Mutating a nanobody against a bacterial DUF4180 domain

The target is a bacterial DUF4180 domain-containing protein, with the sequence: MEIIEHSLKGIKVAEVISNEIIIQNLEDAIDLMGNIYYQGFDKLILYQKNITADFFDLKTKLAGDILQKFAQYQLPLIIIGDFSIYSSKSLNDFIYESNQGRQVRFQSSLNEALNVL

The starting binder is a nanobody (VHH) of 122 residues: QVQLVESGGGLVQPGGSLRLSCAASGFTGDLEIYGWYRQAPGKQRELVARFVRGVGTGYADSVKGRFTISGDNAKNTVYLQMNSLKPEDTAVYYCNALKDSPNAGPEDNGYWGQGTQVTVSS

This is the structural model for those sequences.
Amino acid sequence: MEIIEHSLKGIKVAEVISNEIIIQNLEDAIDLMGNIYYQGFDKLILYQKNITADFFDLKTKLAGDILQKFAQYQLPLIIIGDFSIYSSKSLNDFIYESNQGRQVRFQSSLNEALNVL
Amino acid sequence: QVQLVESGGGLVQPGGSLRLSCAASGFTGDLEIYGWYRQAPGKQRELVARFVRGVGTGYADSVKGRFTISGDNAKNTVYLQMNSLKPEDTAVYYCNALKDSPNAGPEDNGYWGQGTQVTVSS
Repeated sequence: MEIIEHSLKGIKVAEVISNEIIIQNLEDAIDLMGNIYYQGFDKLILYQKNITADFFDLKTKLAGDILQKFAQYQLPLIIIGDFSIYSSKSLNDFIYESNQGRQVRFQSSLNEALNVL
Repeated sequence: QVQLVESGGGLVQPGGSLRLSCAASGFTGDLEIYGWYRQAPGKQRELVARFVRGVGTGYADSVKGRFTISGDNAKNTVYLQMNSLKPEDTAVYYCNALKDSPNAGPEDNGYWGQGTQVTVSS
């Protein structure tokens, strides 16, 4: 796992780079958040391919549990991916509502993710 | 077809500096992310710096404060200024360029140069 630091407008953003699933479960998310938090990052960028598919199945409640932890750390999360592959109405509604706020955003590119700071 | 050509590698003493160049040619207009990667013998290739056109730059912790990535859009060229070089920086350095997409990683899409050797040794 590699972390690329972006410094934009006085904000320190962590982009996680990996060829593997970084978040399989809640414990993995807590470990990552702790690492990012102690390094003084203000925001975290993760790629969809590095997150277990169970996150995107709202019936598992994994997304809710993980995002509650990001809220507790006050660490905004951006997930980059192709979300058009999902047909679930509840997931699509969740993505839409999330993108109206600041705690979690779902973006289709790194440029967009860096520009929503 | 897009081609990337790296230059500027060589042998340098610890504490020295080198400037790598990556010249892009062909249909480059939709390439928005440039990166410098390195691969030491027996190691996996690792991303050390990103240049995102119109947005900014990012760095791996191992090179932050020592390496600077920059771009010249008029010349379709990206540079890596490497200062305070250490023996651990010895590697083949590769330039990579890609569209900005959900799969903005080296394994999914993009173009690679042939690489340039950097050797930091007394």

Residues are numbered sequentially along each chain, not by an antibody scheme. All structures and binding outcomes here are computed, and none has been measured.

The site spans target strands bearing I4, E5, E15, I17 and Y47, loops around N19, G81 and S109, and helical residues K49, L110, N111 and L114. The nanobody meets it with all three CDRs and part of its framework. Each mutant is built on the best design so far, the incumbent, and compared with it.

The first mutant combines R53→H in CDR2 with D100→L in CDR3. R53 only grazes target N111, while D100 hydrogen-bonds to target S109 and the backbone of L110 and N111. With these mutations, the modelled complex seems far more loosely bound, and no reliable pose emerges. Aspartate suits the exposed backbone NH groups at the start of a helix. Leucine cannot accept their hydrogen bonds, a likely cost, although H53 may contribute.

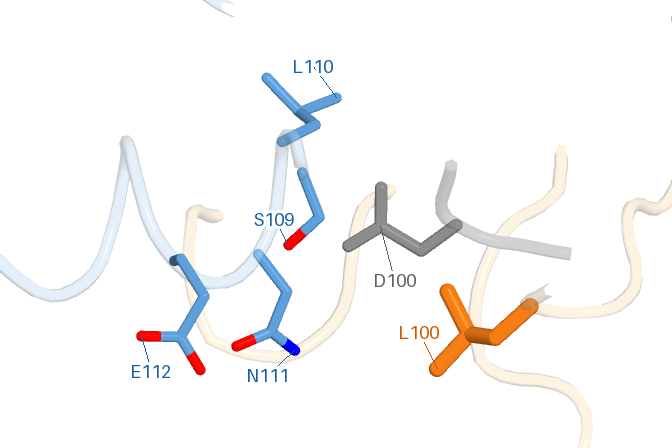
D100→L overlaid on the incumbent's pose near target S109, L110 and N111, with the old side chain gray, the new one orange and target residues blue. These views use one predicted model apiece and draw its polar contacts as dashes; the discussion ignores those that don't recur across predictions.

The next mutant carries S101→G and E107→I, both in CDR3. S101 lightly touches target S108 and S109, and E107 brushes target N19. The predicted effect is much lower affinity, with no dependable pose. Such faint original contacts do not explain so large a loss.

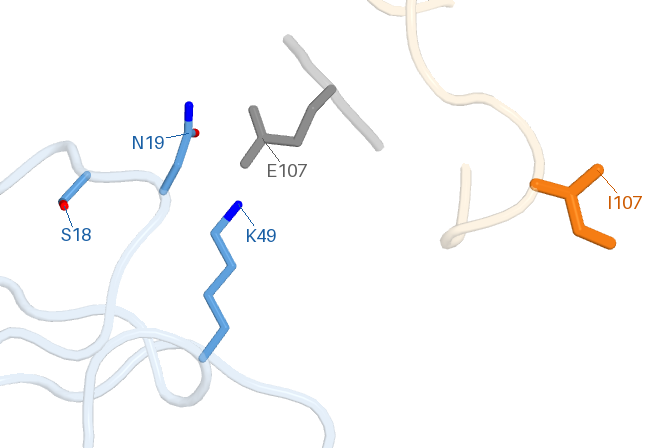
E107→I overlaid on the incumbent's pose beside target S18, N19 and K49.

R50→L and G56→D both alter CDR2. R50 packs against target E15 and L110 and forms a salt bridge with E15, while G56 skims target L8. The pair is predicted to weaken binding greatly, and the nanobody has no convincing placement. Leucine cannot pair with E15, and D56 adds negative charge near an acidic strand region. Either could be responsible.

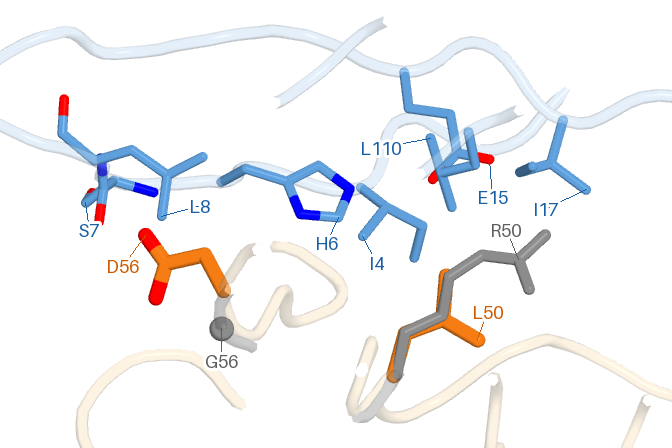
R50→L and G56→D overlaid on the incumbent's pose near target L8, E15 and L110.

R53→L is then paired with E107→I, replacing residues that graze target N111 and N19, respectively. Engineered into the incumbent, these mutations greatly tighten predicted binding, and both are carried forward. L53 still hardly touches N111, but I107 packs against N19 and makes a backbone hydrogen bond to it. Binder V52 gains packing on target L110 and binder A104 on target Y47, while R50 and D100 give up some contacts. Isoleucine plausibly helps seat CDR3, but it also appeared in the losing mutant with S101→G, so it cannot take the credit alone.

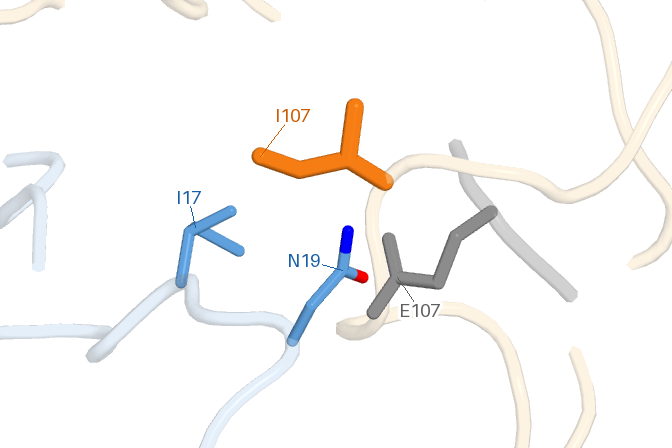
E107→I beside target I17 and N19, with the previous binder overlaid on the mutant's pose.

L98→M and S101→G come next, both in CDR3. L98 has no steady contact with the target, and S101 now brushes target Y47, I80 and S108. With this pair, the computed complex seems more tightly bound, and the mutant becomes the incumbent. M98 likewise makes no lasting contact, and G101 touches only lightly. Binder R50 picks up packing on target L110, and binder P102 loses it on target S108. The contacts offer no clear explanation, though loop shape may matter. S101→G and E107→I, which lost as a pair, now coexist in an improved design, so their effect evidently depends on the surrounding sequence.

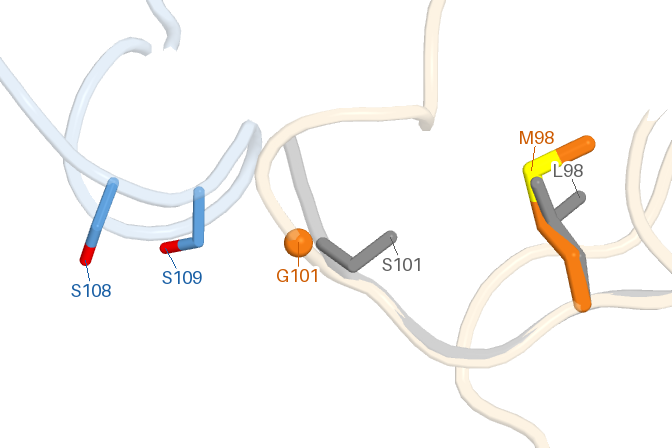
S101→G and L98→M, shown with target S108 and S109.

The following mutant has G58→Y in CDR2 and I107→F. G58 lies lightly against target I4, E5 and H6. I107 packs on target I17 and N19 and keeps its backbone hydrogen bond to N19. Predicted affinity falls steeply, and no trustworthy pose is found. Both mutations introduce aromatic rings, so crowding at either position is a reasonable suspicion.

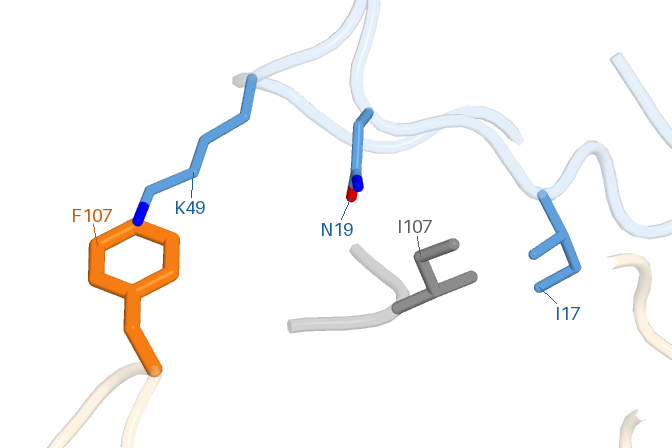
I107→F overlaid on the incumbent's pose near target I17, N19 and K49.

G105→K and D108→Y change two CDR3 residues with only glancing contacts, G105 with target I17, S18 and Y47, and D108 with target N19. Together they are expected to weaken binding sharply. K105 just reaches target N19 and K49, Y108 finds no steady partner, and binder I107 loses both its packing and its hydrogen bond at N19. The added bulk may displace the loop, and a positive charge beside K49 is unlikely to help.

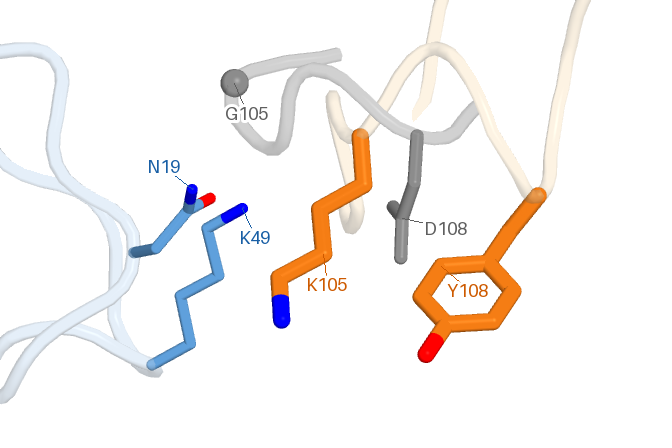
G105→K and D108→Y near target N19 and K49, with the incumbent overlaid on the mutant's pose.

R50→E and Y59→L return to CDR2. R50 now packs on target H6 and L110 and retains its salt bridge with E15. Y59 hydrogen-bonds to target E5, backbone to backbone. Introduced into the incumbent, the mutations greatly loosen modelled binding and leave the pose unresolved. Leucine could in principle keep a backbone bond, whereas glutamate turns attraction to E15 into repulsion. Together with the R50→L mutant, this suggests that the salt bridge matters.

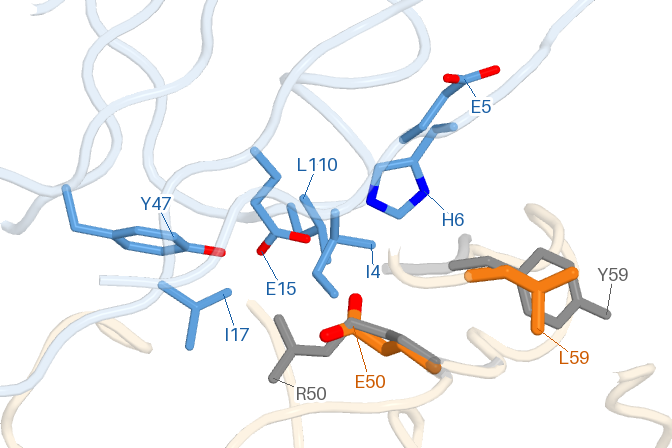
R50→E and Y59→L overlaid on the incumbent's pose near target E5, H6, E15 and L110.

G105→F and D108→Q replace the glycine that skims target I17, S18 and Y47 and the aspartate that skims target N19. With them, the predicted complex seems more loosely bound. F105 packs against target I17, S18, N19 and K49, Q108 grazes K49, and new backbone hydrogen bonds join binder L47 to target E2 and binder A104 to target Y47. Yet the I107 hydrogen bond to N19 disappears again. The new contacts apparently fail to make up for disturbing the loop.

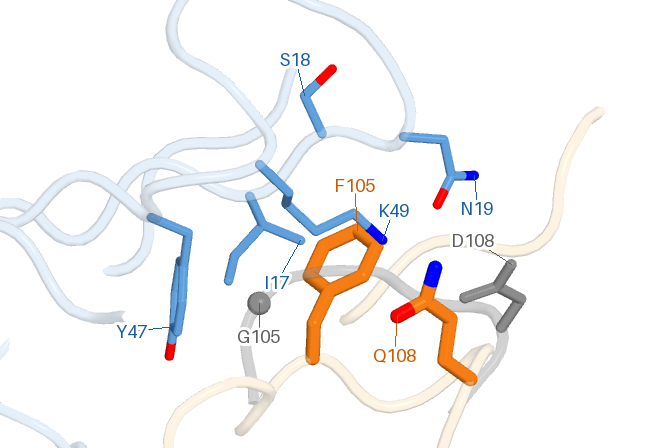
G105→F and D108→Q among target I17, S18, N19, Y47 and K49.

G58→L and G101→R put side chains on two glycines. G58 sits by target residues I4 to H6, and G101 lightly touches target Y47, I80, S108 and S109. The computed result is a large drop in affinity, with no credible pose. A glycine that makes little contact may still be there because little else fits, and either position could be such a case.

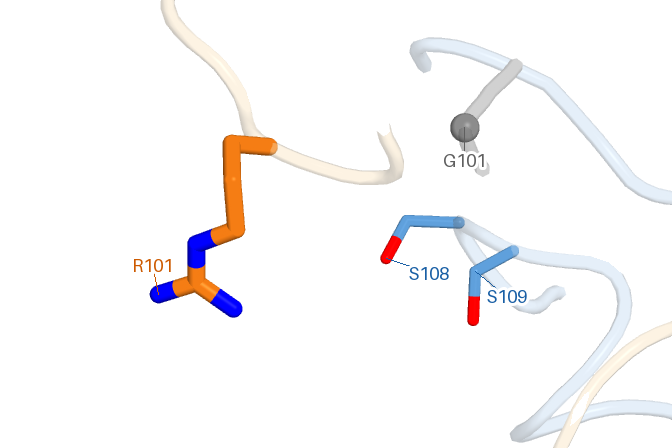
G101→R overlaid on the incumbent's pose beside target S108 and S109.

T57→N in CDR2 accompanies N103→H in CDR3. T57 brushes target E5, H6 and S7, and N103 hydrogen-bonds to target K49. These mutations are predicted to weaken binding severely. N57 keeps the same light contacts, but H103 only grazes K49, and binder E46 stops packing on target E2. The asparagine amide is a good acceptor for a lysine, and losing that bond is the most visible candidate for the cause.

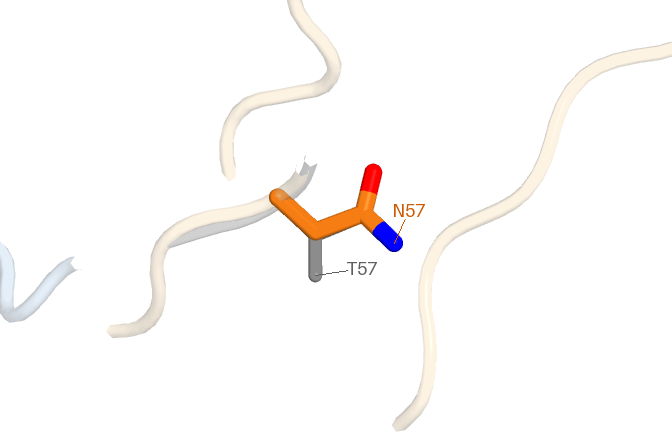
T57→N, with no target residue close enough to be drawn.

A104→V and I107→N alter two packing residues of CDR3. A104 rests on target Y47, and I107 on target I17 and N19, with its backbone bond to N19. Built into the incumbent, the pair loosens predicted binding by a wide margin. V104 packs on Y47 and also target G81, but N107 has no steady contact. Other contacts shift, and binder D100 loses its hydrogen bond to the backbone of target L110. A polar amide is probably a poor substitute for isoleucine against I17, and the larger valine may also move the loop.

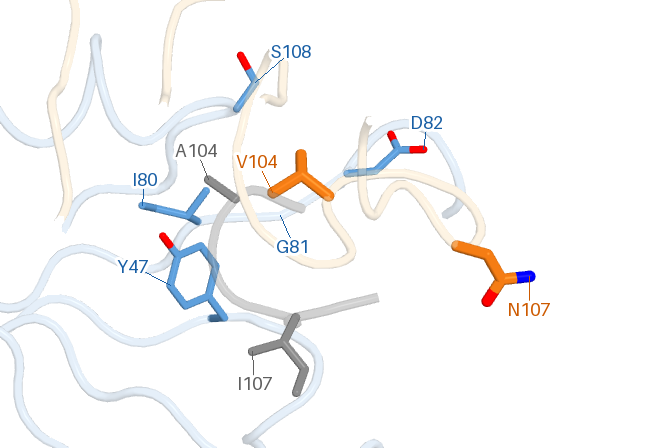
A104→V and I107→N with target Y47, I80 and G81, the incumbent overlaid on the mutant's pose.

N103→W and G105→V replace the hydrogen-bond partner of target K49 and the glycine beside target I17, S18 and Y47. With both, the modelled complex seems much more loosely bound. W103 merely brushes target D82. V105 packs on Y47 and K49, but binder A104 leaves Y47 and the I107 hydrogen bond to target N19 breaks. Larger hydrophobic residues appear to displace the existing contacts here.

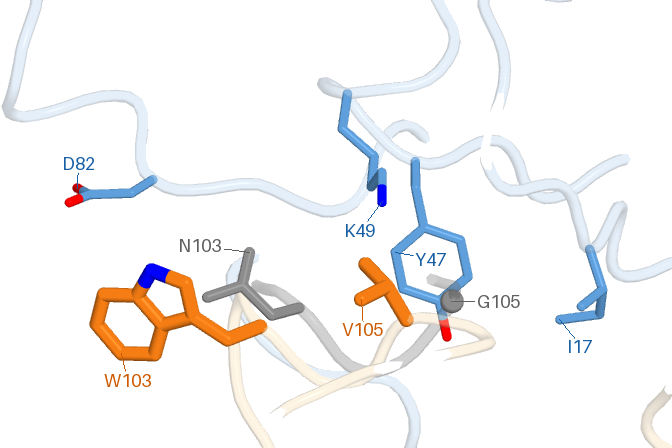
N103→W and G105→V near target I17, Y47, K49 and D82.

G58→I and Y59→H change neighbours along the target strand, where G58 skims I4, E5 and H6 and Y59 bonds to the backbone of E5. Expected affinity drops sharply, and the pose is uncertain. A branched side chain at position 58 might hold the two backbones apart, although the loss of the tyrosine cannot be ruled out as a cause.

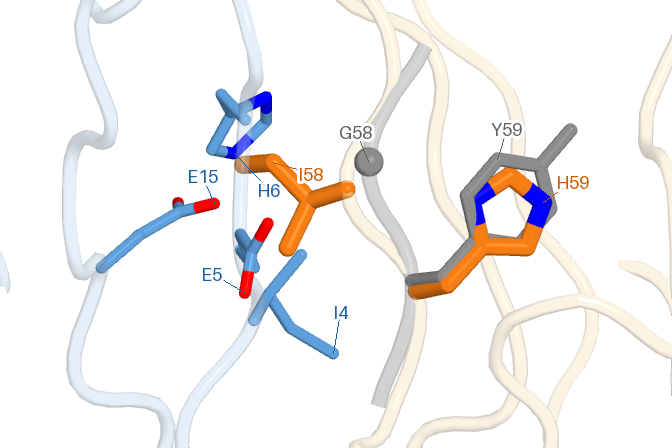
G58→I and Y59→H overlaid on the incumbent's pose near target I4, E5, H6 and E15.

G58→K is combined with G101→A, again at the glycines that lie by target I4 to H6 and by target Y47, I80, S108 and S109. The pair is predicted to weaken binding greatly, and no reliable pose results. Aromatic, aliphatic and charged residues at position 58 have now all given this result, which points to lack of room, though each came with a second mutation.

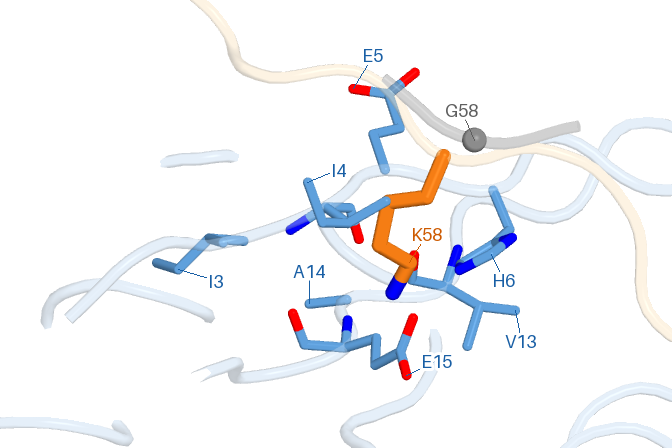
G58→K overlaid on the incumbent's pose near target I4, E5, H6 and E15.

V55→H in CDR2 is paired with A104→G. V55 packs on target L8, N111 and L114, and A104 on target Y47. Engineered into the incumbent, these mutations substantially loosen computed binding. H55 hydrogen-bonds to target N111 and N115 and still packs on L114, but no longer on L8. G104 leaves Y47, binder V52 stops packing on target L110, and the I107 hydrogen bond to target N19 is lost. The new polar contacts seem not to repay the lost hydrophobic fit.

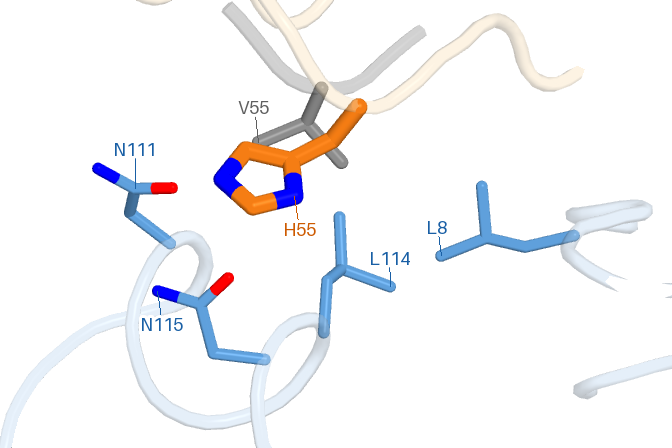
V55→H among target L8, N111, L114 and N115.

G105→E and D108→R place charges where G105 grazes target I17, S18 and Y47 and D108 grazes target N19. With them, the predicted complex seems more loosely bound. E105 forms a salt bridge with target K49, while R108 makes no steady contact. Binder A104 loses its packing on Y47, and I107 its hydrogen bond to N19. Every mutant at position 105 has lost that bond, whatever the charge, which suggests that the loop needs glycine's small size or flexibility.

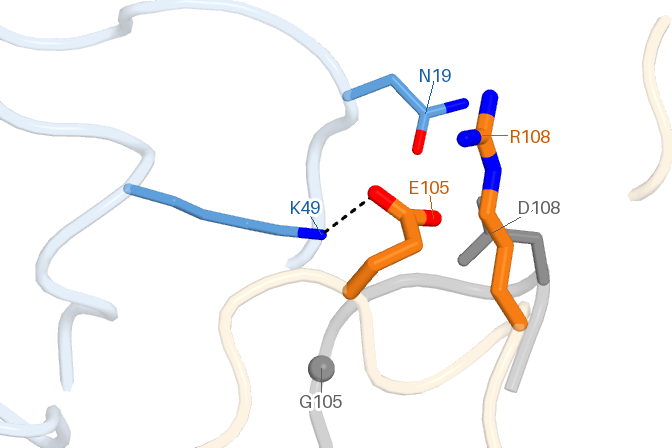
G105→E and D108→R near target N19 and K49, with the incumbent overlaid on the mutant's pose.

The best design overall carries R53→L, L98→M, S101→G and E107→I. It is predicted to bind far better than the starting nanobody, and its interface is modelled with confidence.

Its sequence is: QVQLVESGGGLVQPGGSLRLSCAASGFTGDLEIYGWYRQAPGKQRELVARFVLGVGTGYADSVKGRFTISGDNAKNTVYLQMNSLKPEDTAVYYCNAMKDGPNAGPIDNGYWGQGTQVTVSS

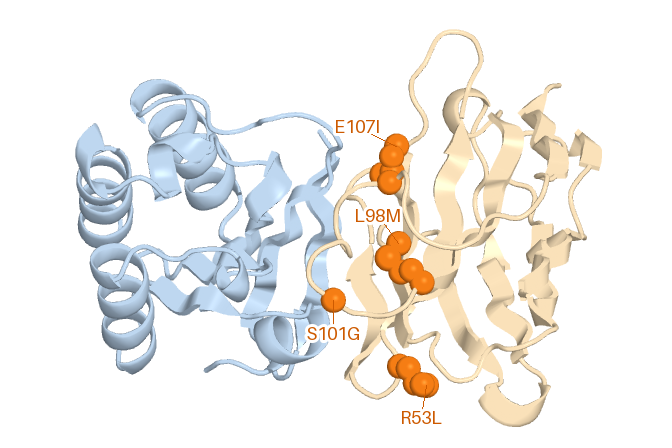
The final complex, with the target pale blue, the binder pale orange and side chains that differ from the start as orange spheres.

Because mutations always came in pairs, what this target wants must be inferred. Along its strands, the predictions favor a positive residue at binder position 50, here arginine, opposite target E15, and close backbone pairing of binder Y59 with target E5, with glycine at 58. Framework L47 covers target I4 and I17, and K64 pairs with E5, though neither was varied. Around target L110 and L114, they favor compact hydrophobic residues, as in binder I33, V52 and V55, with D100 accepting hydrogen bonds from the start of the helix.

Further along CDR3, the predictions favor P102 against target G81 and D82, an acceptor such as N103 for target K49, a small A104 on target Y47, and aliphatic I107 against target I17 and N19. L53, M98 and G101 belong to the favored combination despite making little or no contact. The changes to avoid are side chains at binder positions 58 and 105, removal or reversal of the charge at 50, and new contacts gained at the expense of the backbone hydrogen bond between binder I107 and target N19.